The target is an IstB-like ATP-binding protein domain-containing protein from Prevotellaceae.

Target sequence: MEVKDQSVFADVEKKEIFSIKIEDANGLLMRGLKFFTGEDAQWAPEYDEISDWLTDNKHKGLLCYGQCGRGKSLICEKIMPNIFRYYLRKNLIKFDGYEINDKRQLLRDCECSILIDDFGVEDVGKIYGETHNVFEEVVSLAEKRHQMLLLTTNLTLDEICDKYGERTLDRLRYLTRPVLFTGESFRK

Starting minibinder sequence: MNLKYFLKFKDEFTDEEIEEIYEDFMEIVEEEAKKLKKHGLSLDEKEVEENFEVFLALNIKPN

This is the structural model for those sequences.
Amino acid sequence: MEVKDQSVFADVEKKEIFSIKIEDANGLLMRGLKFFTGEDAQWAPEYDEISDWLTDNKHKGLLCYGQCGRGKSLICEKIMPNIFRYYLRKNLIKFDGYEINDKRQLLRDCECSILIDDFGVEDVGKIYGETHNVFEEVVSLAEKRHQMLLLTTNLTLDEICDKYGERTLDRLRYLTRPVLFTGESFRK
Amino acid sequence: MNLKYFLKFKDEFTDEEIEEIYEDFMEIVEEEAKKLKKHGLSLDEKEVEENFEVFLALNIKPN
Repeated sequence: MEVKDQSVFADVEKKEIFSIKIEDANGLLMRGLKFFTGEDAQWAPEYDEISDWLTDNKHKGLLCYGQCGRGKSLICEKIMPNIFRYYLRKNLIKFDGYEINDKRQLLRDCECSILIDDFGVEDVGKIYGETHNVFEEVVSLAEKRHQMLLLTTNLTLDEICDKYGERTLDRLRYLTRPVLFTGESFRK
Repeated sequence: MNLKYFLKFKDEFTDEEIEEIYEDFMEIVEEEAKKLKKHGLSLDEKEVEENFEVFLALNIKPN
């Protein structure tokens, strides 16, 4: 019934990570923050970069790194899945970093956008570096598939490079916008 | 669908709007559930309910 047109295979296969262009992304993010933390929700400076990404992601996913854990996980685990579902009509499938080595096949088979929260802890308790690194594989596949990745970690970029190698860090820089979370806590 | 959403958001949405938003939300949830089911996983129903409340709150637009 259907006949494949072979003349366009090489050029028609060009794809890119989907575009995000949300108007009033700042207001949207603040509404999400207020829902979870109340009307006195605090806006950290790095949230400006998240808002800029939601306004125009430039065909990249998001890498939230550094030690400000509350802001990273709240935004990525609680707020972003709903932004994806409502504004983008896209699923965002969550994986916790400590479980990714146990869920290799699910990660390989997932065609949706992937959130990995707190990567870098997946092999806590292992002493040797013989692990087939599922995280590196996920990043490599996302590059091939032009797949949306949202990632959080407490690692610095140097620590990511040390743990996963320079090639994986380079892929992350192509696939994601890095956003550094430097605020520890707000004491007032 | 839980009646609490109609009461909580009555000033922001009509009942019909909430039902319509819920149908759109559940289409996405069902697609996600199918993918998880292939691997023996399922969605947490309490988490789905919380996500819908967030979904509604994110849709409140000033005018």

Every structure and every effect on binding described here is a computer prediction, and none has been measured.

## Variant 1: I28L/E32K

What does I28L/E32K do to the starting design?

Prediction: The variant is a poorer predicted binder, and the start remains the running best. Both mutations lie in the binder's helix 2, where one reshapes a hydrophobic side chain and the other reverses a charge. Neither design can be placed reliably on the target, so contacts cannot explain the difference.

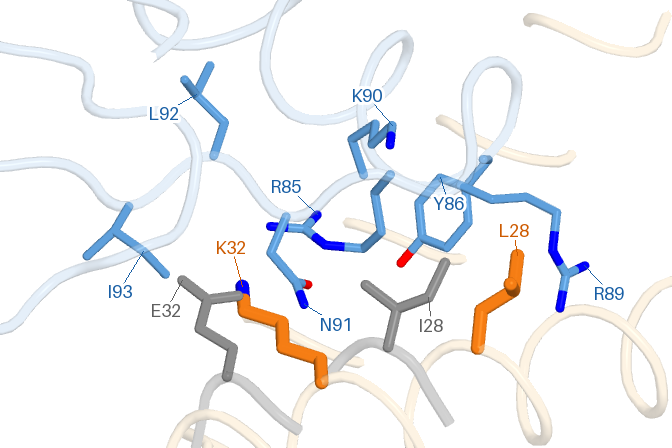
I28L/E32K near target R85, Y86, R89, N91 and I93, with old side chains in gray, new ones in orange and target residues in blue. These views use one predicted model apiece and draw its polar contacts as dashes; only those that persist from model to model count as bonds in the text.

## Variant 2: F55M

How does F55M, in helix 3, compare with the start?

Prediction: It is a better predicted binder and becomes the running best. The binder now has a defined position, with M55 resting against target Y86. Flexible methionine may fit here more easily than a rigid phenyl ring, although the start offers no reliable contacts for comparison.

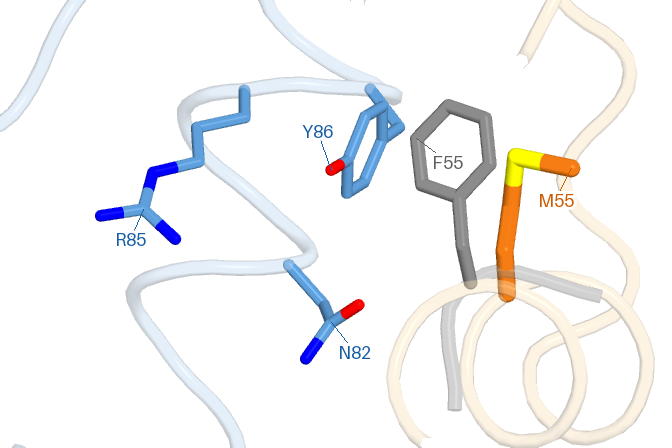
F55M with target N82, R85 and Y86.

## Variant 3: E47W/E50L

What happens when E47W/E50L replaces two glutamates in helix 3?

Prediction: The result is a far poorer predicted binder, and both mutations are dropped. In the running best, binder E47 forms a salt bridge with target K94, while binder E50 pairs with target K78 and leans on F36. The variant has no dependable placement. Hydrophobic side chains cannot balance those lysines, a likely cost that cannot be divided between the two mutations.

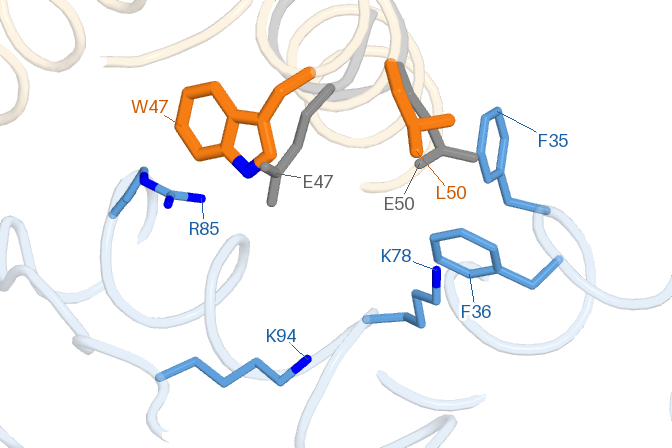
E47W/E50L with target F35, F36, K78, R85 and K94.

## Variant 4: F25M/I28V

How does the binder fare with F25M/I28V in helix 2?

Prediction: This pair makes a poorer predicted binder and is set aside. Binder F25 and I28 both lie against target Y86, and I28 also meets R89. After the change, the binding arrangement is uncertain. Removing a ring and shortening a branched side chain may together leave this patch too thinly covered.

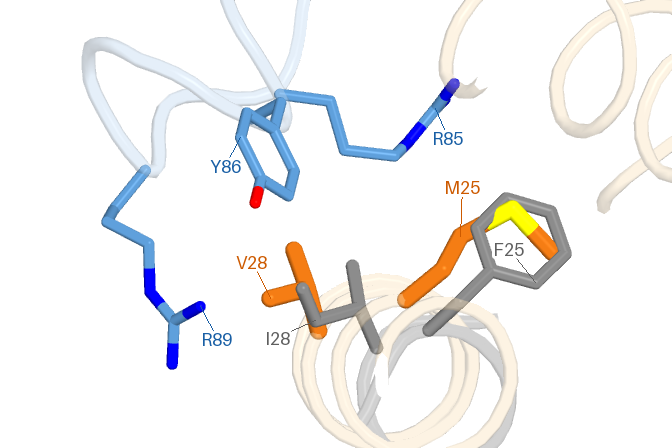
F25M/I28V with target R85, Y86 and R89.

## Variant 5: E32A/E50W

What follows from E32A in helix 2 together with E50W in helix 3?

Prediction: E32A/E50W is a much poorer predicted binder, so the running best stands. Binder E32 lies along target R85 and forms a salt bridge with it, as binder E50 does with target K78. Neither alanine nor tryptophan can supply that charge, and the variant finds no reliable position. As in variant 3, two acids go at once, so neither alone can be blamed.

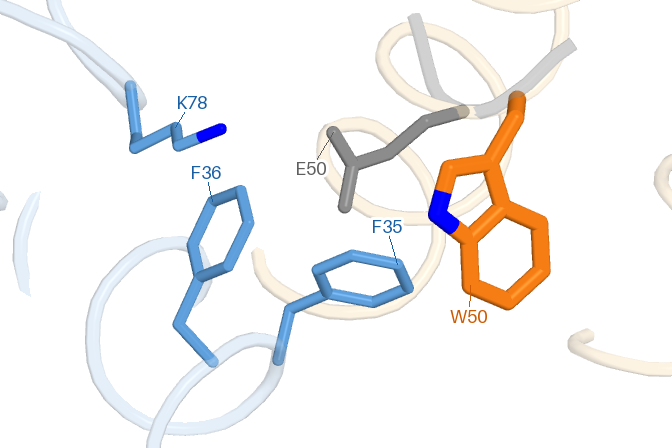
E50W with target F35, F36 and K78, the variant laid onto the earlier design's pose.

## Variant 6: F25W/V54Q

What is the effect of F25W/V54Q?

Prediction: The variant is a comparable predicted binder and is not carried forward. In helix 2, W25 has no consistent target partner, whereas F25 met target Y86. In helix 3, Q54 keeps valine's contacts with target F35, F36 and N82 and adds a hydrogen bond to the K78 backbone.

Elsewhere, binder N51 now bonds to target N82 through a backbone group instead. Binder E50 loses its salt bridge to target K78, and binder H39 leaves target L106. Gains and losses may roughly cancel.

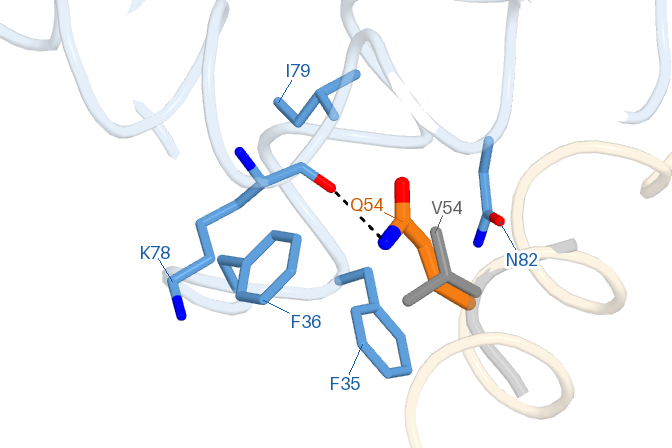
V54Q with target F35, F36, K78, I79 and N82.

## Variant 7: L58K

What does L58K, late in helix 3, do?

Prediction: This single mutation gives a far poorer predicted binder and is discarded. Binder L58 nestles against target L28 and N82 and makes a backbone hydrogen bond with R31. With lysine, the binder can no longer be placed with confidence. A positive charge probably suits neither the greasy L28 nor the nearby positive R31.

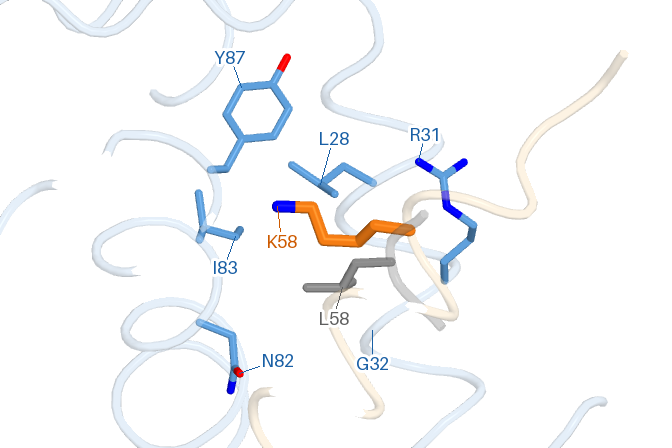
L58K with target L28, R31, N82 and I83, the variant laid onto the earlier design's pose.

## Variant 8: I60R

How does I60R, in the loop after helix 3, compare?

Prediction: It is an equivalent predicted binder, and the running best keeps I60. The isoleucine has no lasting contact with the target, and the arginine only grazes target R31. This position seems peripheral enough to tolerate a charge.

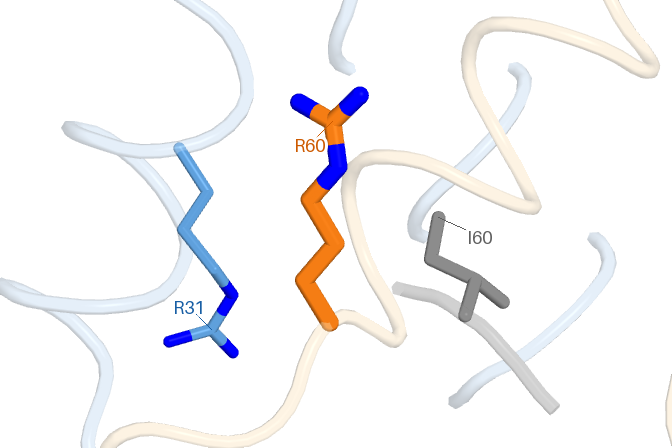
I60R with target R31, the old binder laid onto the new pose.

## Variant 9: L58I/I60L

What if L58I/I60L exchanges these two hydrophobic residues?

Prediction: The exchange yields a poorer predicted binder and is not kept. Binder L58 had met target L28, N82 and R31, while binder I60 had no regular partner. The variant's placement is unreliable. Since position 60 tolerates arginine, position 58 is the likelier cause, though it is not isolated here. Isoleucine branches closer to the backbone, so shape may matter as well as hydrophobicity.

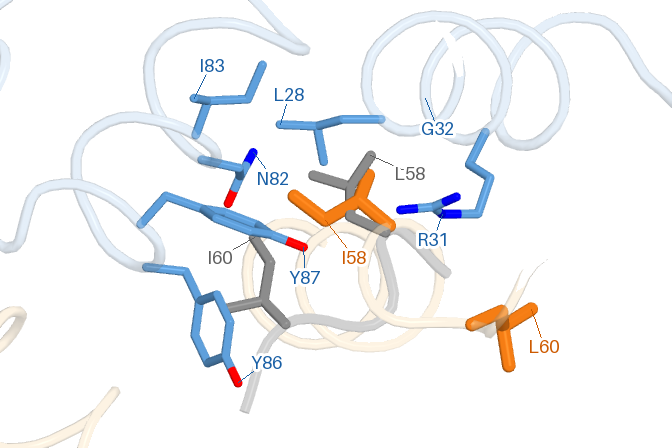
L58I/I60L with target L28, R31, N82, I83 and Y86.

## Variant 10: E50R/A57S

What comes of E50R/A57S in helix 3?

Prediction: A poorer predicted binder results, leaving the running best unchanged. Binder E50 had engaged target K78 and F36, and binder A57 had touched target F35. No clear arrangement survives. Arginine could repel K78, and serine brings a polar group to a nonpolar ring, so either might contribute.

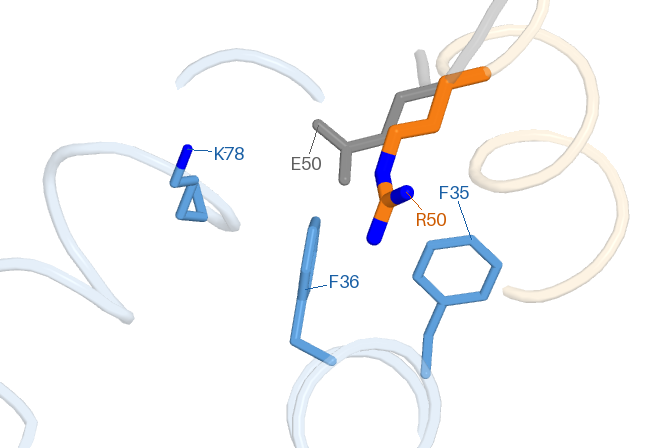
E50R with target F35, F36 and K78.

## Variant 11: H39M/M55Y

How does H39M in helix 2 fare alongside M55Y in helix 3?

Prediction: H39M/M55Y is a far better predicted binder and takes over as the running best. M39 touches target L106, as histidine did. Y55 keeps methionine's contact with target Y86, extends to R85 and forms a hydrogen bond with R89. Backbone hydrogen bonds also appear from binder D24 to target R89, and from binder I28 and E32 to target N91.

The starting phenylalanine at 55 gave no reliable placement, so a ring alone seems insufficient. Tyrosine's hydroxyl may suit these polar neighbours, but this variant does not separate the two mutations.

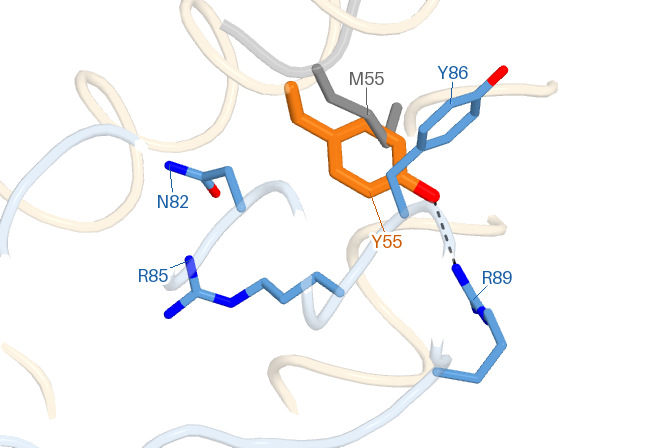
M55Y with target N82, R85, Y86 and R89.

## Variant 12: E53M

What does E53M do in helix 3?

Prediction: It makes a much poorer predicted binder, so E53 stays. Both side chains lie against target F35, and that contact does not explain the drop. The interface shifts elsewhere: binder D24 and I28 lose their backbone hydrogen bonds to target R89 and N91, and binder F25 leaves target R85. A new salt bridge from binder E31 to target R89 and a backbone hydrogen bond from binder L58 to target Y87 apparently do not compensate.

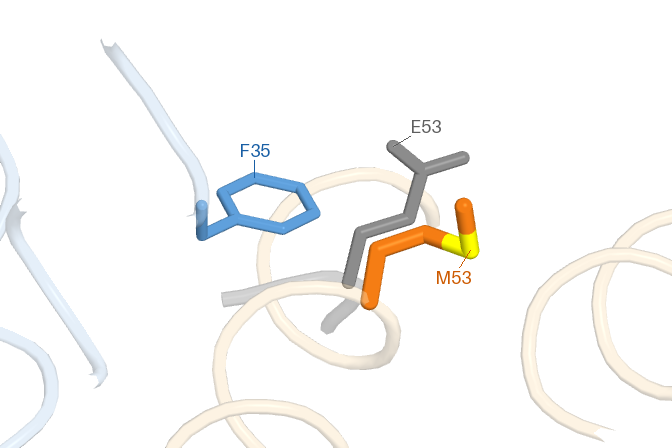
E53M with target F35.

## Variant 13: M39H/I60R

What happens with M39H/I60R?

Prediction: The variant is about as good a predicted binder as the running best and is not adopted. H39 reaches beyond target L106 to Q105 and D109, forming a hydrogen bond with D109. R60 only brushes target R31, where I60 now had a backbone hydrogen bond. Binder L58 gains contact with target R31 and Y86, while binder E32 and K35 lose hydrogen bonds to target N91.

Restoring histidine without an overall loss suggests that Y55 supplies most of the gain in variant 11.

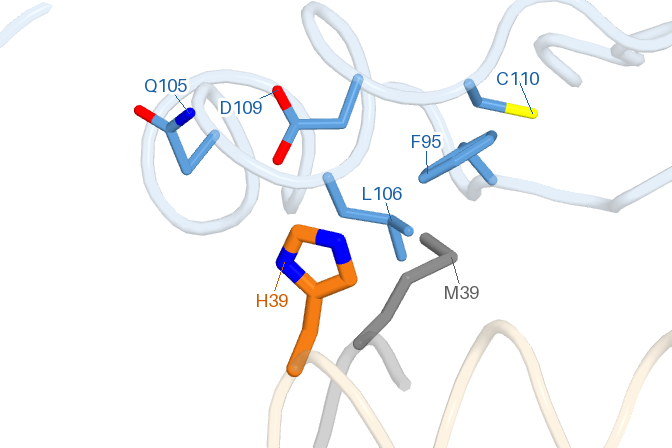
M39H with target F95, Q105, L106, D109 and C110.

## Variant 14: L36F/E45K

How does L36F in helix 2 combine with E45K in helix 3?

Prediction: Together they give a poorer predicted binder and are left behind. F36 meets target I93 just as leucine did, and neither residue at binder position 45 holds a target contact. Binder L58 gains contact with target R31, but hydrogen bonds are lost from binder D24 to target R89 and from binder E32 and K35 to target N91. The bulkier ring may nudge helix 2, though the charge reversal could also matter.

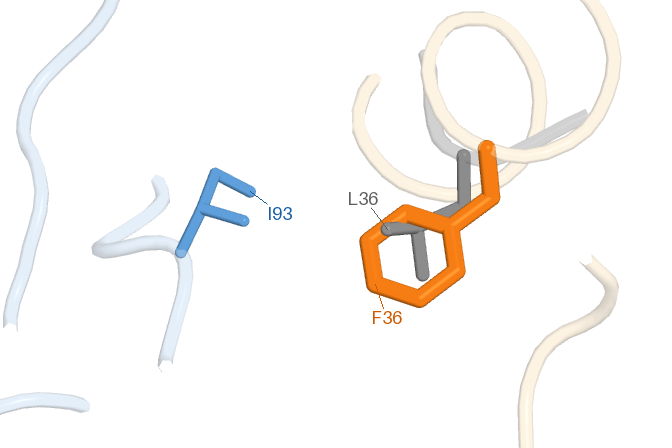
L36F with target I93.

## Variant 15: M39H/N59Q

What is the effect of M39H with N59Q, at the end of helix 3?

Prediction: This variant is a better predicted binder and becomes the running best. H39 again adds target Q105 and D109 to the L106 contact, with a hydrogen bond to D109. Q59 rests on target Y86, as asparagine did. Binder L41 gains contact with target K103, and binder E50 with target F36. Hydrogen bonds from binder E32 and K35 to target N91, and from binder I60 to target R31, disappear.

M39H brought no net gain when paired with I60R, which hints that the longer glutamine helps, but N59Q is not tested alone.

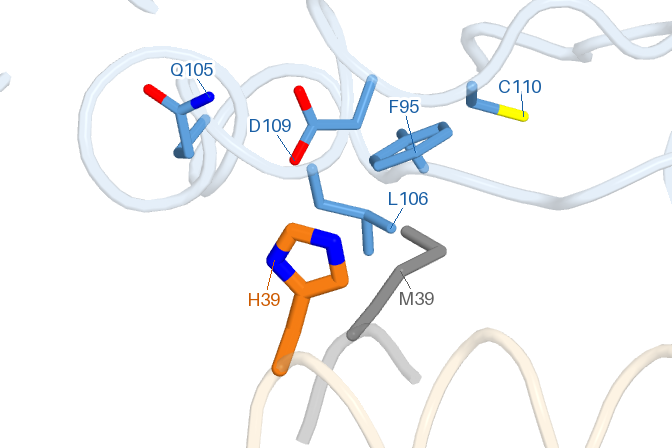
M39H with target F95, Q105, L106, D109 and C110.

## What the predictions favor

Variant 15 is the best design overall, a far better predicted binder than the start, with a confidently modelled interface. It differs from the start only by F55Y/N59Q.

Final sequence: MNLKYFLKFKDEFTDEEIEEIYEDFMEIVEEEAKKLKKHGLSLDEKEVEENFEVYLALQIKPN

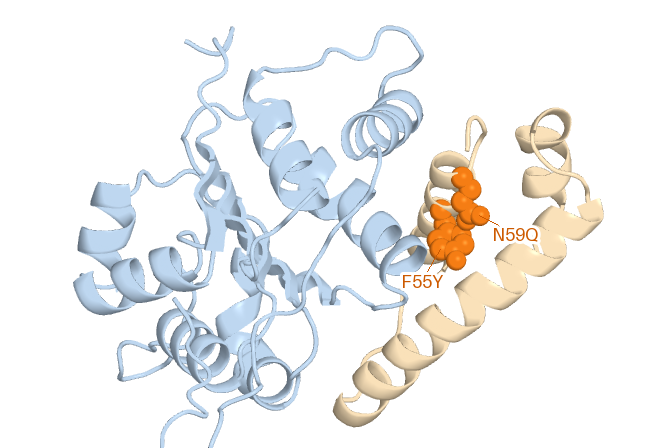
The whole final complex, with the target in pale blue, the binder in pale orange and side chains that differ from the start as orange spheres.

The predictions favor a binder that covers the target's exposed hydrophobic side chains and pairs acids with its positive charges. In helix 3, binder Y55 meets target R85 and Y86, with Q59 also on Y86. Tyrosine appears the best of the residues tried at 55, although its hydrogen bond to R89 is not seen in the final model. Binder L58 fits against target L28, N82 and I83. Binder E53, V54 and A57 cover target F35, and binder N51 forms a hydrogen bond with target N82.

In helix 2, the hydrophobic F25, I28 and V29 lie along target R85, and H39 offers a hydrogen bond to target D109. Binder E27, E32, E47 and E50 pair with target R89, R85, K94 and K78, respectively.

The predictions argue most directly against lysine at binder position 58 and methionine at 53. With less certainty, because the mutations come in pairs, they also disfavor removing the acids at 32, 47 and 50, trimming 25 and 28 together, isoleucine at 58, and L36F/E45K.